# Side-chain substitutions in a minibinder against a metal-dependent transcriptional regulator

The target was a metal-dependent transcriptional regulator from Chloroflexota, possibly a single domain of it.

Target sequence: MKHDSFNESAEMYLKPISELADGDESISIAAIAGQLGISSVSATEMVHRLKDRGLLEHTQYKGVHLTDKGQRKANALIRAHHL

Starting binder sequence: NLTPEQKEQLRPDIAQMIRRIARTKRRLRRALAAGEPPSSPIVQHIIRKLQIKQRVLPKMINKLNQ

Predicted complex (target, then binder):
Amino acid sequence: MKHDSFNESAEMYLKPISELADGDESISIAAIAGQLGISSVSATEMVHRLKDRGLLEHTQYKGVHLTDKGQRKANALIRAHHL
Amino acid sequence: NLTPEQKEQLRPDIAQMIRRIARTKRRLRRALAAGEPPSSPIVQHIIRKLQIKQRVLPKMINKLNQ
């Protein structure tokens, strides 16, 4: 029904996040901030939004992983970008 | 900038990125030694991962020095 454009904007970051990780590597907030060229505060907020959507999850030591759902969405965005 | 606590957390994140760059370089060397041509999607994928990490690492180090 109504479209939530703010949540869709956060999903656009899934492609660059997936490119940062190599396989199942956990990713630090600092590495995400560096990859996206944003502040650590902004990276933390974006990570929270993606976690709320079930697209990322925390690891034991402050890192995050793409969930299966997050990886599928990232792969779809990568395919669309190449075309 | 960063607080002293944030800088102390950044140090292990930098060490982790250094280790992951080394791991990715080893993956690249093994793929080439196994006969994968440099133009293959497998090798190009590894090169892209390596380039991204190598671009991110100095940004993390620069934050530590601010």
């Amino acid at each position: 029904m109504k479209h939530d454009s703010f949540n869709e904007s956060a999903e656009m970051y899934l492609k660059p996040i997936s490119e940062l990780a190599d396989g199942d590597e956990s990713i630090s907030i600092a590495a995400i901030a560096g990859q996206l060229g944003i502040s650590s505060v902004s990276a933390t907020e974006m990570v929270h939004r993606l976690k709320d959507r079930g697209l990322l999850e925390h690891t034991q030591y402050k890192g995050v992983h793409l969930t299966d759902k997050g990886q599928r969405k990232a792969n779809a965005l990568i395919r669309a970008h190449h075309l | 900038n960063l607080t002293p606590e944030q800088k102390e957390q950044l140090r292990p994140d930098i060490a982790q990125m250094i280790r992951r760059i080394a791991r990715t370089k080893r993956r690249l060397r093994r793929a080439l030694a196994a006969g994968e041509p440099p133009s293959s999607p497998i090798v190009q994928h590894i090169i892209r991962k390596l380039q991204i990490k190598q671009r991110v690492l100095p940004k993390m180090i620069n934050k530590l020095n601010q």

All structures and effects on binding described here were computed predictions, not measurements.

## 1. Proline 37 to serine

The binder's Pro37 lay in a loop, with no steady contact to the target. Serine was predicted to be tolerated, and it made no contact either. The starting design remained the baseline, the best design so far and the parent of the next candidate.

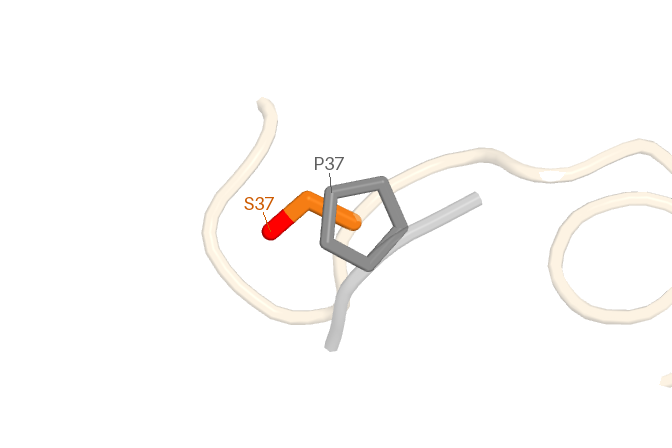
Proline 37 to serine, with the old side chain gray and the new one orange; target residues, blue in close-ups, are too distant to appear. Throughout, dashed lines are the polar contacts of just the one model drawn; the text follows the consensus of the predictions, so the two can differ.

## 2. Glutamine 6 to glutamate

Gln6, in the binder's first helix, had no lasting partner on the target. The added negative charge was predicted to be tolerated, without a gain worth keeping. Glu6 likewise stayed clear of the target, although binder Lys49 stopped packing against target Glu19.

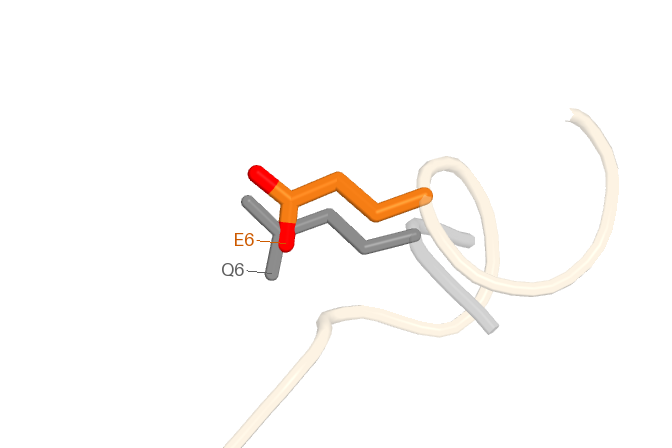
Glutamine 6 to glutamate, with no target residue near enough to draw.

## 3. Threonine 24 to asparagine

In the first helix, binder Thr24 formed a hydrogen bond with target Asp22. The predicted effect of asparagine was neutral, and the baseline stood. Asn24 only grazed Asp22, suggesting that the hydrogen bond had contributed little.

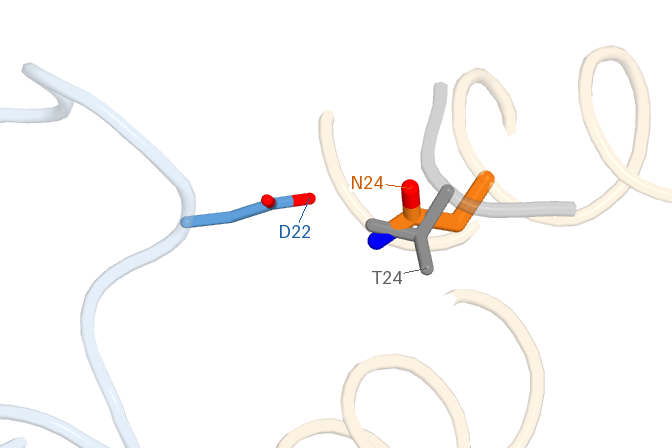
Threonine 24 to asparagine, beside target Asp22.

## 4. Valine 56 to isoleucine

Val56, in the binder's second helix, rested against target Ala31 and Gln35. Isoleucine was predicted to be severely damaging and was dropped. The candidate had no reliable bound arrangement, so its contacts could not be read, but the site may have lacked room for even one more carbon.

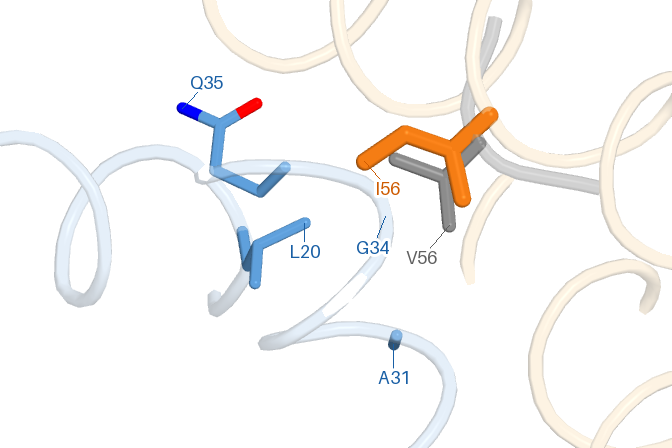
Valine 56 to isoleucine, near target Leu20, Ala31, Gly34 and Gln35.

## 5. Valine 56 to alanine

This substitution shortened the binder side chain that met target Ala31 and Gln35. It was predicted to be damaging, though less so than isoleucine, and valine stayed. The binder's placement was again uncertain. Alanine probably left empty the space that valine had filled.

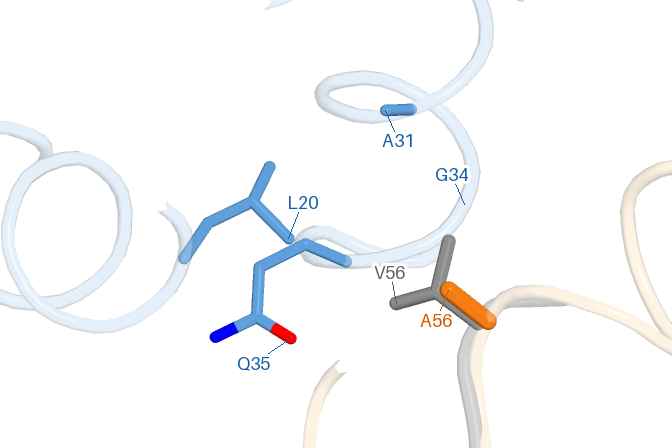
Valine 56 to alanine, overlaid on the earlier design's pose near target Leu20, Ala31, Gly34 and Gln35.

## 6. Methionine 60 to phenylalanine

Binder Met60, in the second helix, lay against target Ala30 and Ala31. The prediction for phenylalanine was severely damaging, and it was discarded. No dependable complex emerged. A rigid ring may have been unable to follow this surface as flexible methionine did.

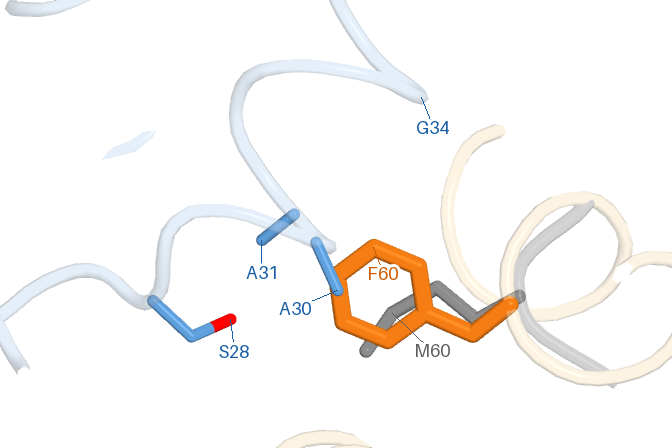
Methionine 60 to phenylalanine, overlaid on the earlier design's pose near target Ser28, Ala30, Ala31 and Gly34.

## 7. Arginine 20 to asparagine

From the first helix, binder Arg20 packed against target Glu25 and hydrogen-bonded to the backbone of Ser26. Asparagine was predicted to be highly advantageous, and this candidate became the baseline.

Asn20 preserved both interactions, while binder Gln16 gained contact with target Ile27 and hydrogen bonds to the backbones of Ser26 and Lys62. Arginine had formed no salt bridge here, and a shorter, neutral residue perhaps let the helix settle better against the target's loop.

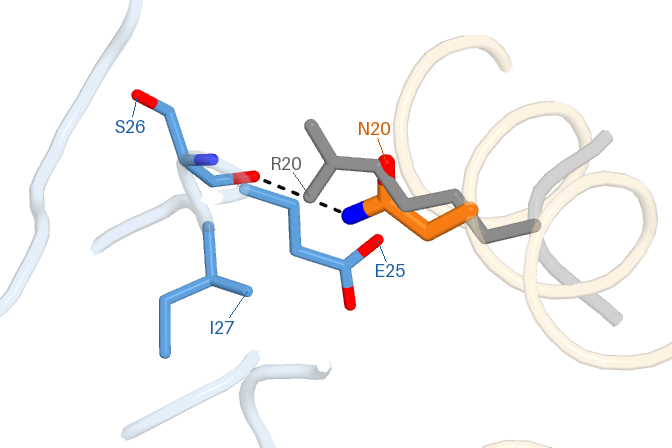
Arginine 20 to asparagine, beside target Glu25, Ser26 and Ile27.

## 8. Asparagine 1 to serine

Asn1, at the binder's amino terminus, made no steady contact. Serine was predicted to be tolerated but was not adopted. It also stayed off the target, which probably explained the lack of change.

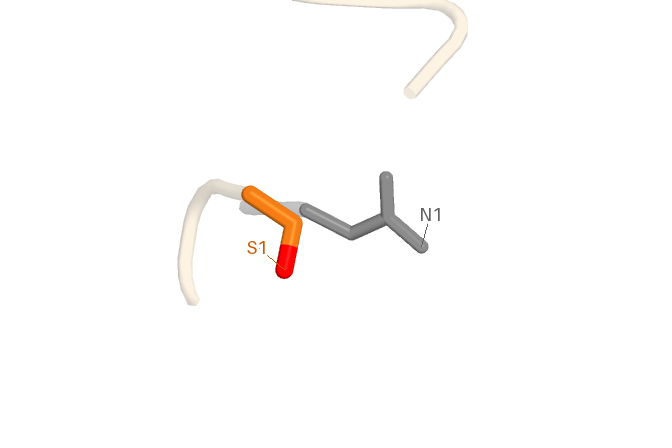
Asparagine 1 to serine, with no target residue within drawing range.

## 9. Lysine 53 to arginine

Binder Lys53, in the second helix, packed against target Leu20, hydrogen-bonded to its backbone and formed a salt bridge with Glu25. Arginine was predicted to be damaging, so lysine was retained.

Arg53 kept the polar interactions but lost the packing. Despite some new contacts elsewhere, binder Gln16, Asn20 and Thr24 lost interactions with target Lys62, Glu25 and Asp22, respectively. The broader guanidinium group may have disturbed the fit.

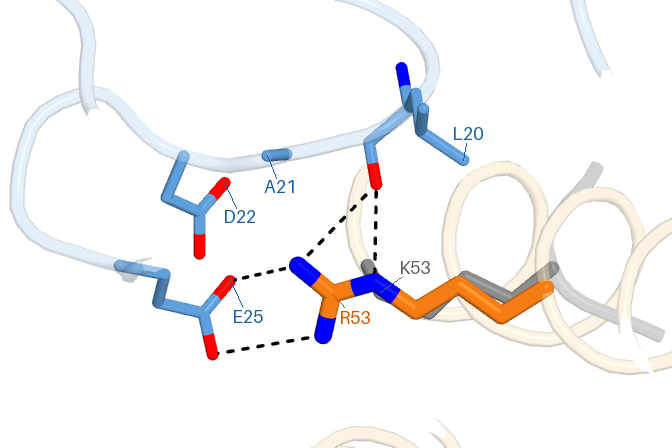
Lysine 53 to arginine, near target Leu20, Ala21, Asp22 and Glu25.

## 10. Glutamine 16 to isoleucine

Gln16, in the binder's first helix, touched target Ile27 and hydrogen-bonded to the backbones of Ser26, Ser28 and Lys62. Isoleucine, predicted to be damaging, was set aside. It merely brushed Ser26. A hydrocarbon side chain cannot make such hydrogen bonds, and their loss was the likely cost.

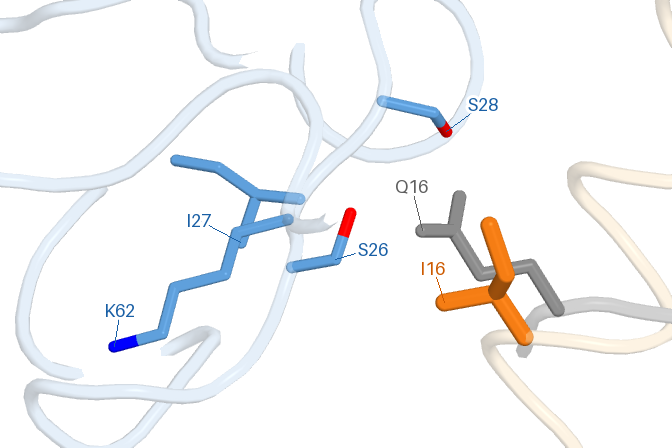
Glutamine 16 to isoleucine, near target Ser26, Ile27, Ser28 and Lys62.

## 11. Valine 56 to methionine

In this baseline, binder Val56 contacted target Ala31, Gly34 and Gln35. Methionine was predicted to be severely damaging and went no further.

Met56 reached Gly34 and Gln35 but not Ala31. Binder Ile52 also lost contact with target Leu20, and binder Gln16 lost hydrogen bonds. With both larger and smaller residues faring worse, the site appeared closely matched to valine.

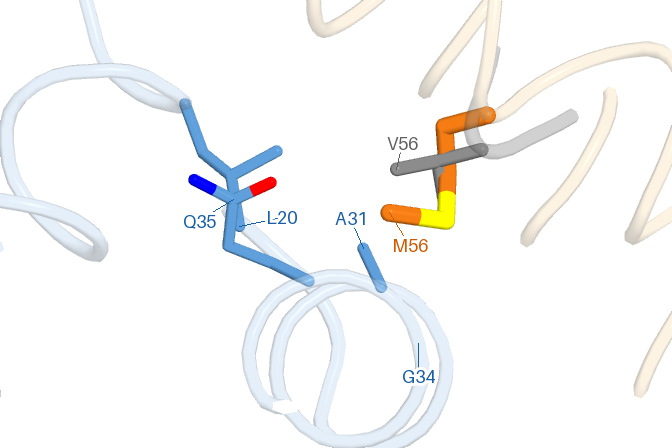
Valine 56 to methionine, near target Leu20, Ala31, Gly34 and Gln35.

## 12. Arginine 23 to glutamate

Binder Arg23, in the first helix, formed salt bridges with target Asp24 and Glu25 and a hydrogen bond to the Asp22 backbone. Reversing its charge was predicted to be damaging, and the baseline held. Glu23 had no steady partner, presumably because the acidic loop repelled it, and binder Gln16 and Thr24 lost contacts too.

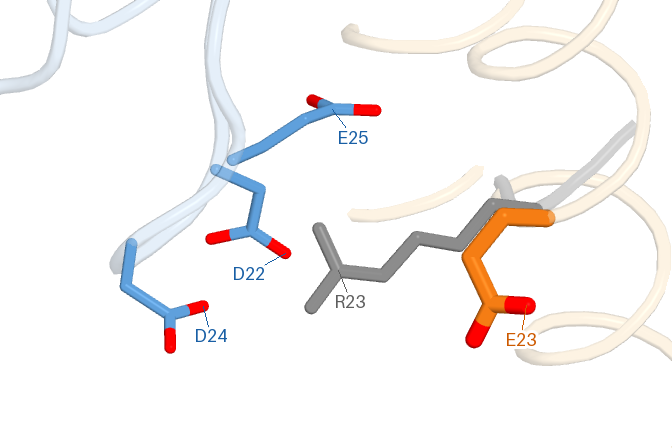
Arginine 23 to glutamate, facing target Asp22, Asp24 and Glu25.

## 13. Arginine 27 to alanine

One helical turn along, binder Arg27 lay against target Asp22 and formed a salt bridge with it. Truncation was predicted to be severely damaging, and arginine was kept.

Ala27 no longer engaged the target, and the contacts of binder Asn20 were rearranged. Binder Lys49 picked up a salt bridge to Asp22, apparently without compensating. The positive charge at position 27 probably anchored this part of the helix.

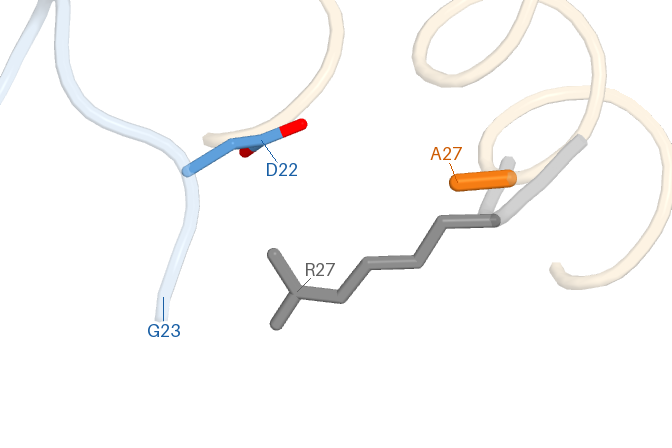
Arginine 27 to alanine, near target Asp22 and Gly23.

## 14. Proline 58 to isoleucine

Pro58 sat within the binder's second helix and had no steady target contact. Isoleucine was predicted to be advantageous and entered the baseline.

The contacts did not explain the gain: Ile58 made none, and binder Gln16 and Arg27 lost some. Proline lacks the backbone NH needed for helical hydrogen bonding, so removing it may have steadied the segment carrying Val56 and Met60.

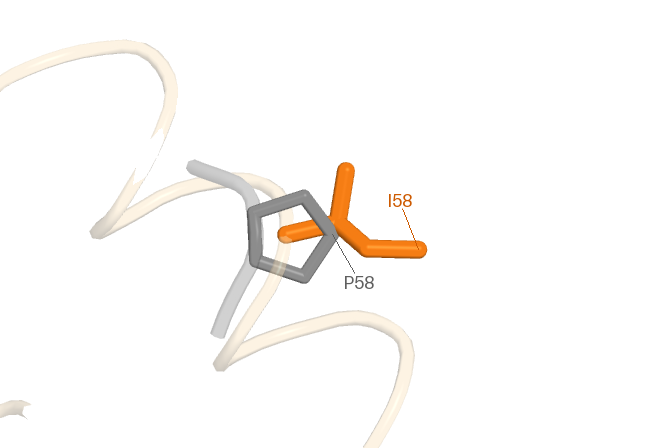
Proline 58 to isoleucine, with no target residue close enough to show.

## 15. Isoleucine 52 to histidine

Binder Ile52, in the second helix, leaned against target Glu19. For histidine the predicted effect was severely damaging, and the baseline was unchanged. The candidate could not be placed with confidence. A polar ring was possibly a poor replacement for aliphatic packing.

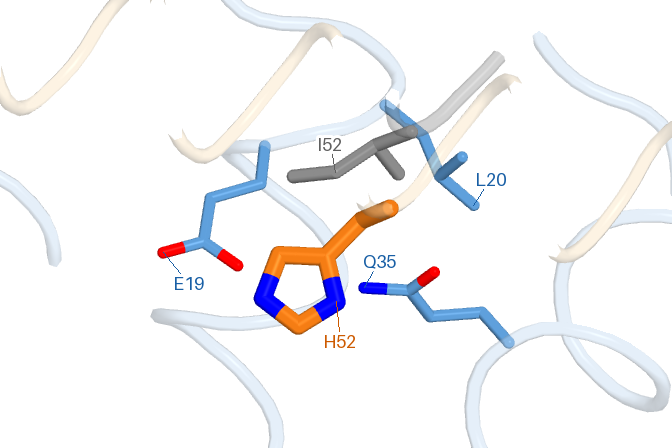
Isoleucine 52 to histidine, near target Glu19, Leu20 and Gln35.

## 16. Asparagine 20 to lysine

Binder Asn20 contacted target Glu25 and hydrogen-bonded to the Ser26 backbone. Lysine was predicted to be damaging and was not carried forward. It kept both interactions, but binder Gln16 lost its own hydrogen bond to Ser26. As with arginine, a long cationic side chain seemed to hinder this neighbor without gaining a salt bridge.

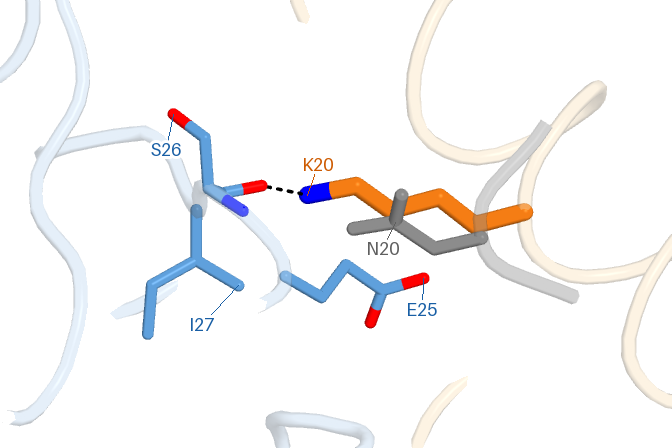
Asparagine 20 to lysine, beside target Glu25, Ser26 and Ile27.

## 17. Asparagine 20 to leucine

Leucine offered a nonpolar side chain where binder Asn20 had met target Glu25 and the Ser26 backbone. It was predicted to be advantageous, giving a new baseline.

Binder Leu20 still packed against Glu25 but gave up the hydrogen bond. Binder Gln16 and Lys53 regained hydrogen bonds to the backbones of target Lys62 and target Leu20, respectively. Moderate length and neutrality apparently mattered more here than hydrogen bonding, and leucine's preference for helices may also have helped.

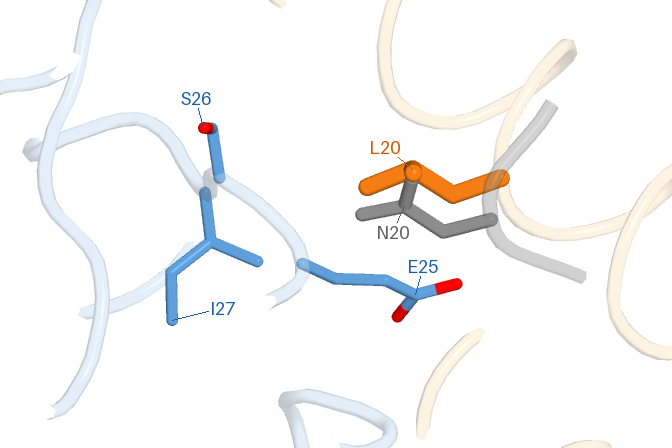
Asparagine 20 to leucine, beside target Glu25, Ser26 and Ile27.

## 18. Arginine 27 to lysine

Binder Arg27 still held target Asp22 through packing and a salt bridge. Lysine was predicted to be tolerated, with no clear gain, so arginine stayed. Lys27 formed salt bridges with Asp22 and Glu25. Set against the alanine result, this suggested that either long, positive side chain could serve.

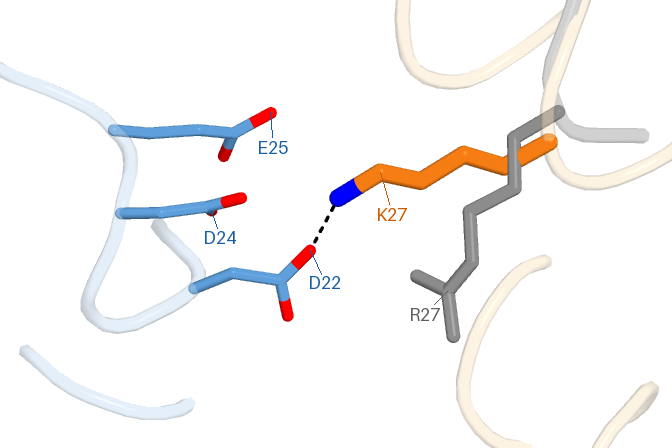
Arginine 27 to lysine, facing target Asp22, Asp24 and Glu25.

## The final design and the target's preferences

Candidate 17 was the best overall. It differed from the start by arginine 20 to leucine and proline 58 to isoleucine, and was predicted to be far better, with a confidently modelled interface.

Final binder sequence: NLTPEQKEQLRPDIAQMIRLIARTKRRLRRALAAGEPPSSPIVQHIIRKLQIKQRVLIKMINKLNQ

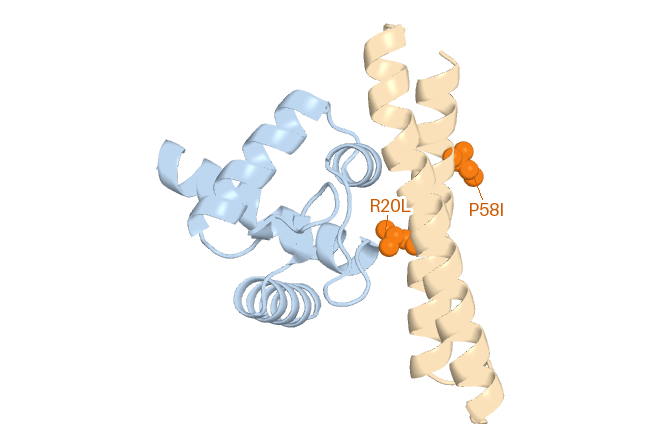
The final complex, with the target pale blue, the binder pale orange and the side chains that differ from the start as orange spheres.

The predictions favored positive charge toward the target's acidic loop, from Asp22 to Glu25: arginine at binder position 23, arginine or lysine at 27, and lysine at 53. Binder position 20 preferred a neutral residue of moderate length, ideally leucine among those tried, while position 16 favored glutamine for hydrogen bonds to the target backbone. Binder Asp13, Arg48, Lys49 and Lys59 also made contacts but were never varied.

Against the target's helical surface at Glu19, Leu20, Ala30, Ala31 and Gln35, the predictions favored closely fitted nonpolar side chains: the binder's Ile52, Val56 and Met60, in a helix without proline at 58. They disfavored rings at 52 or 60, larger or smaller residues at 56, long cations at 20, and loss of positive charge at 23 or 27.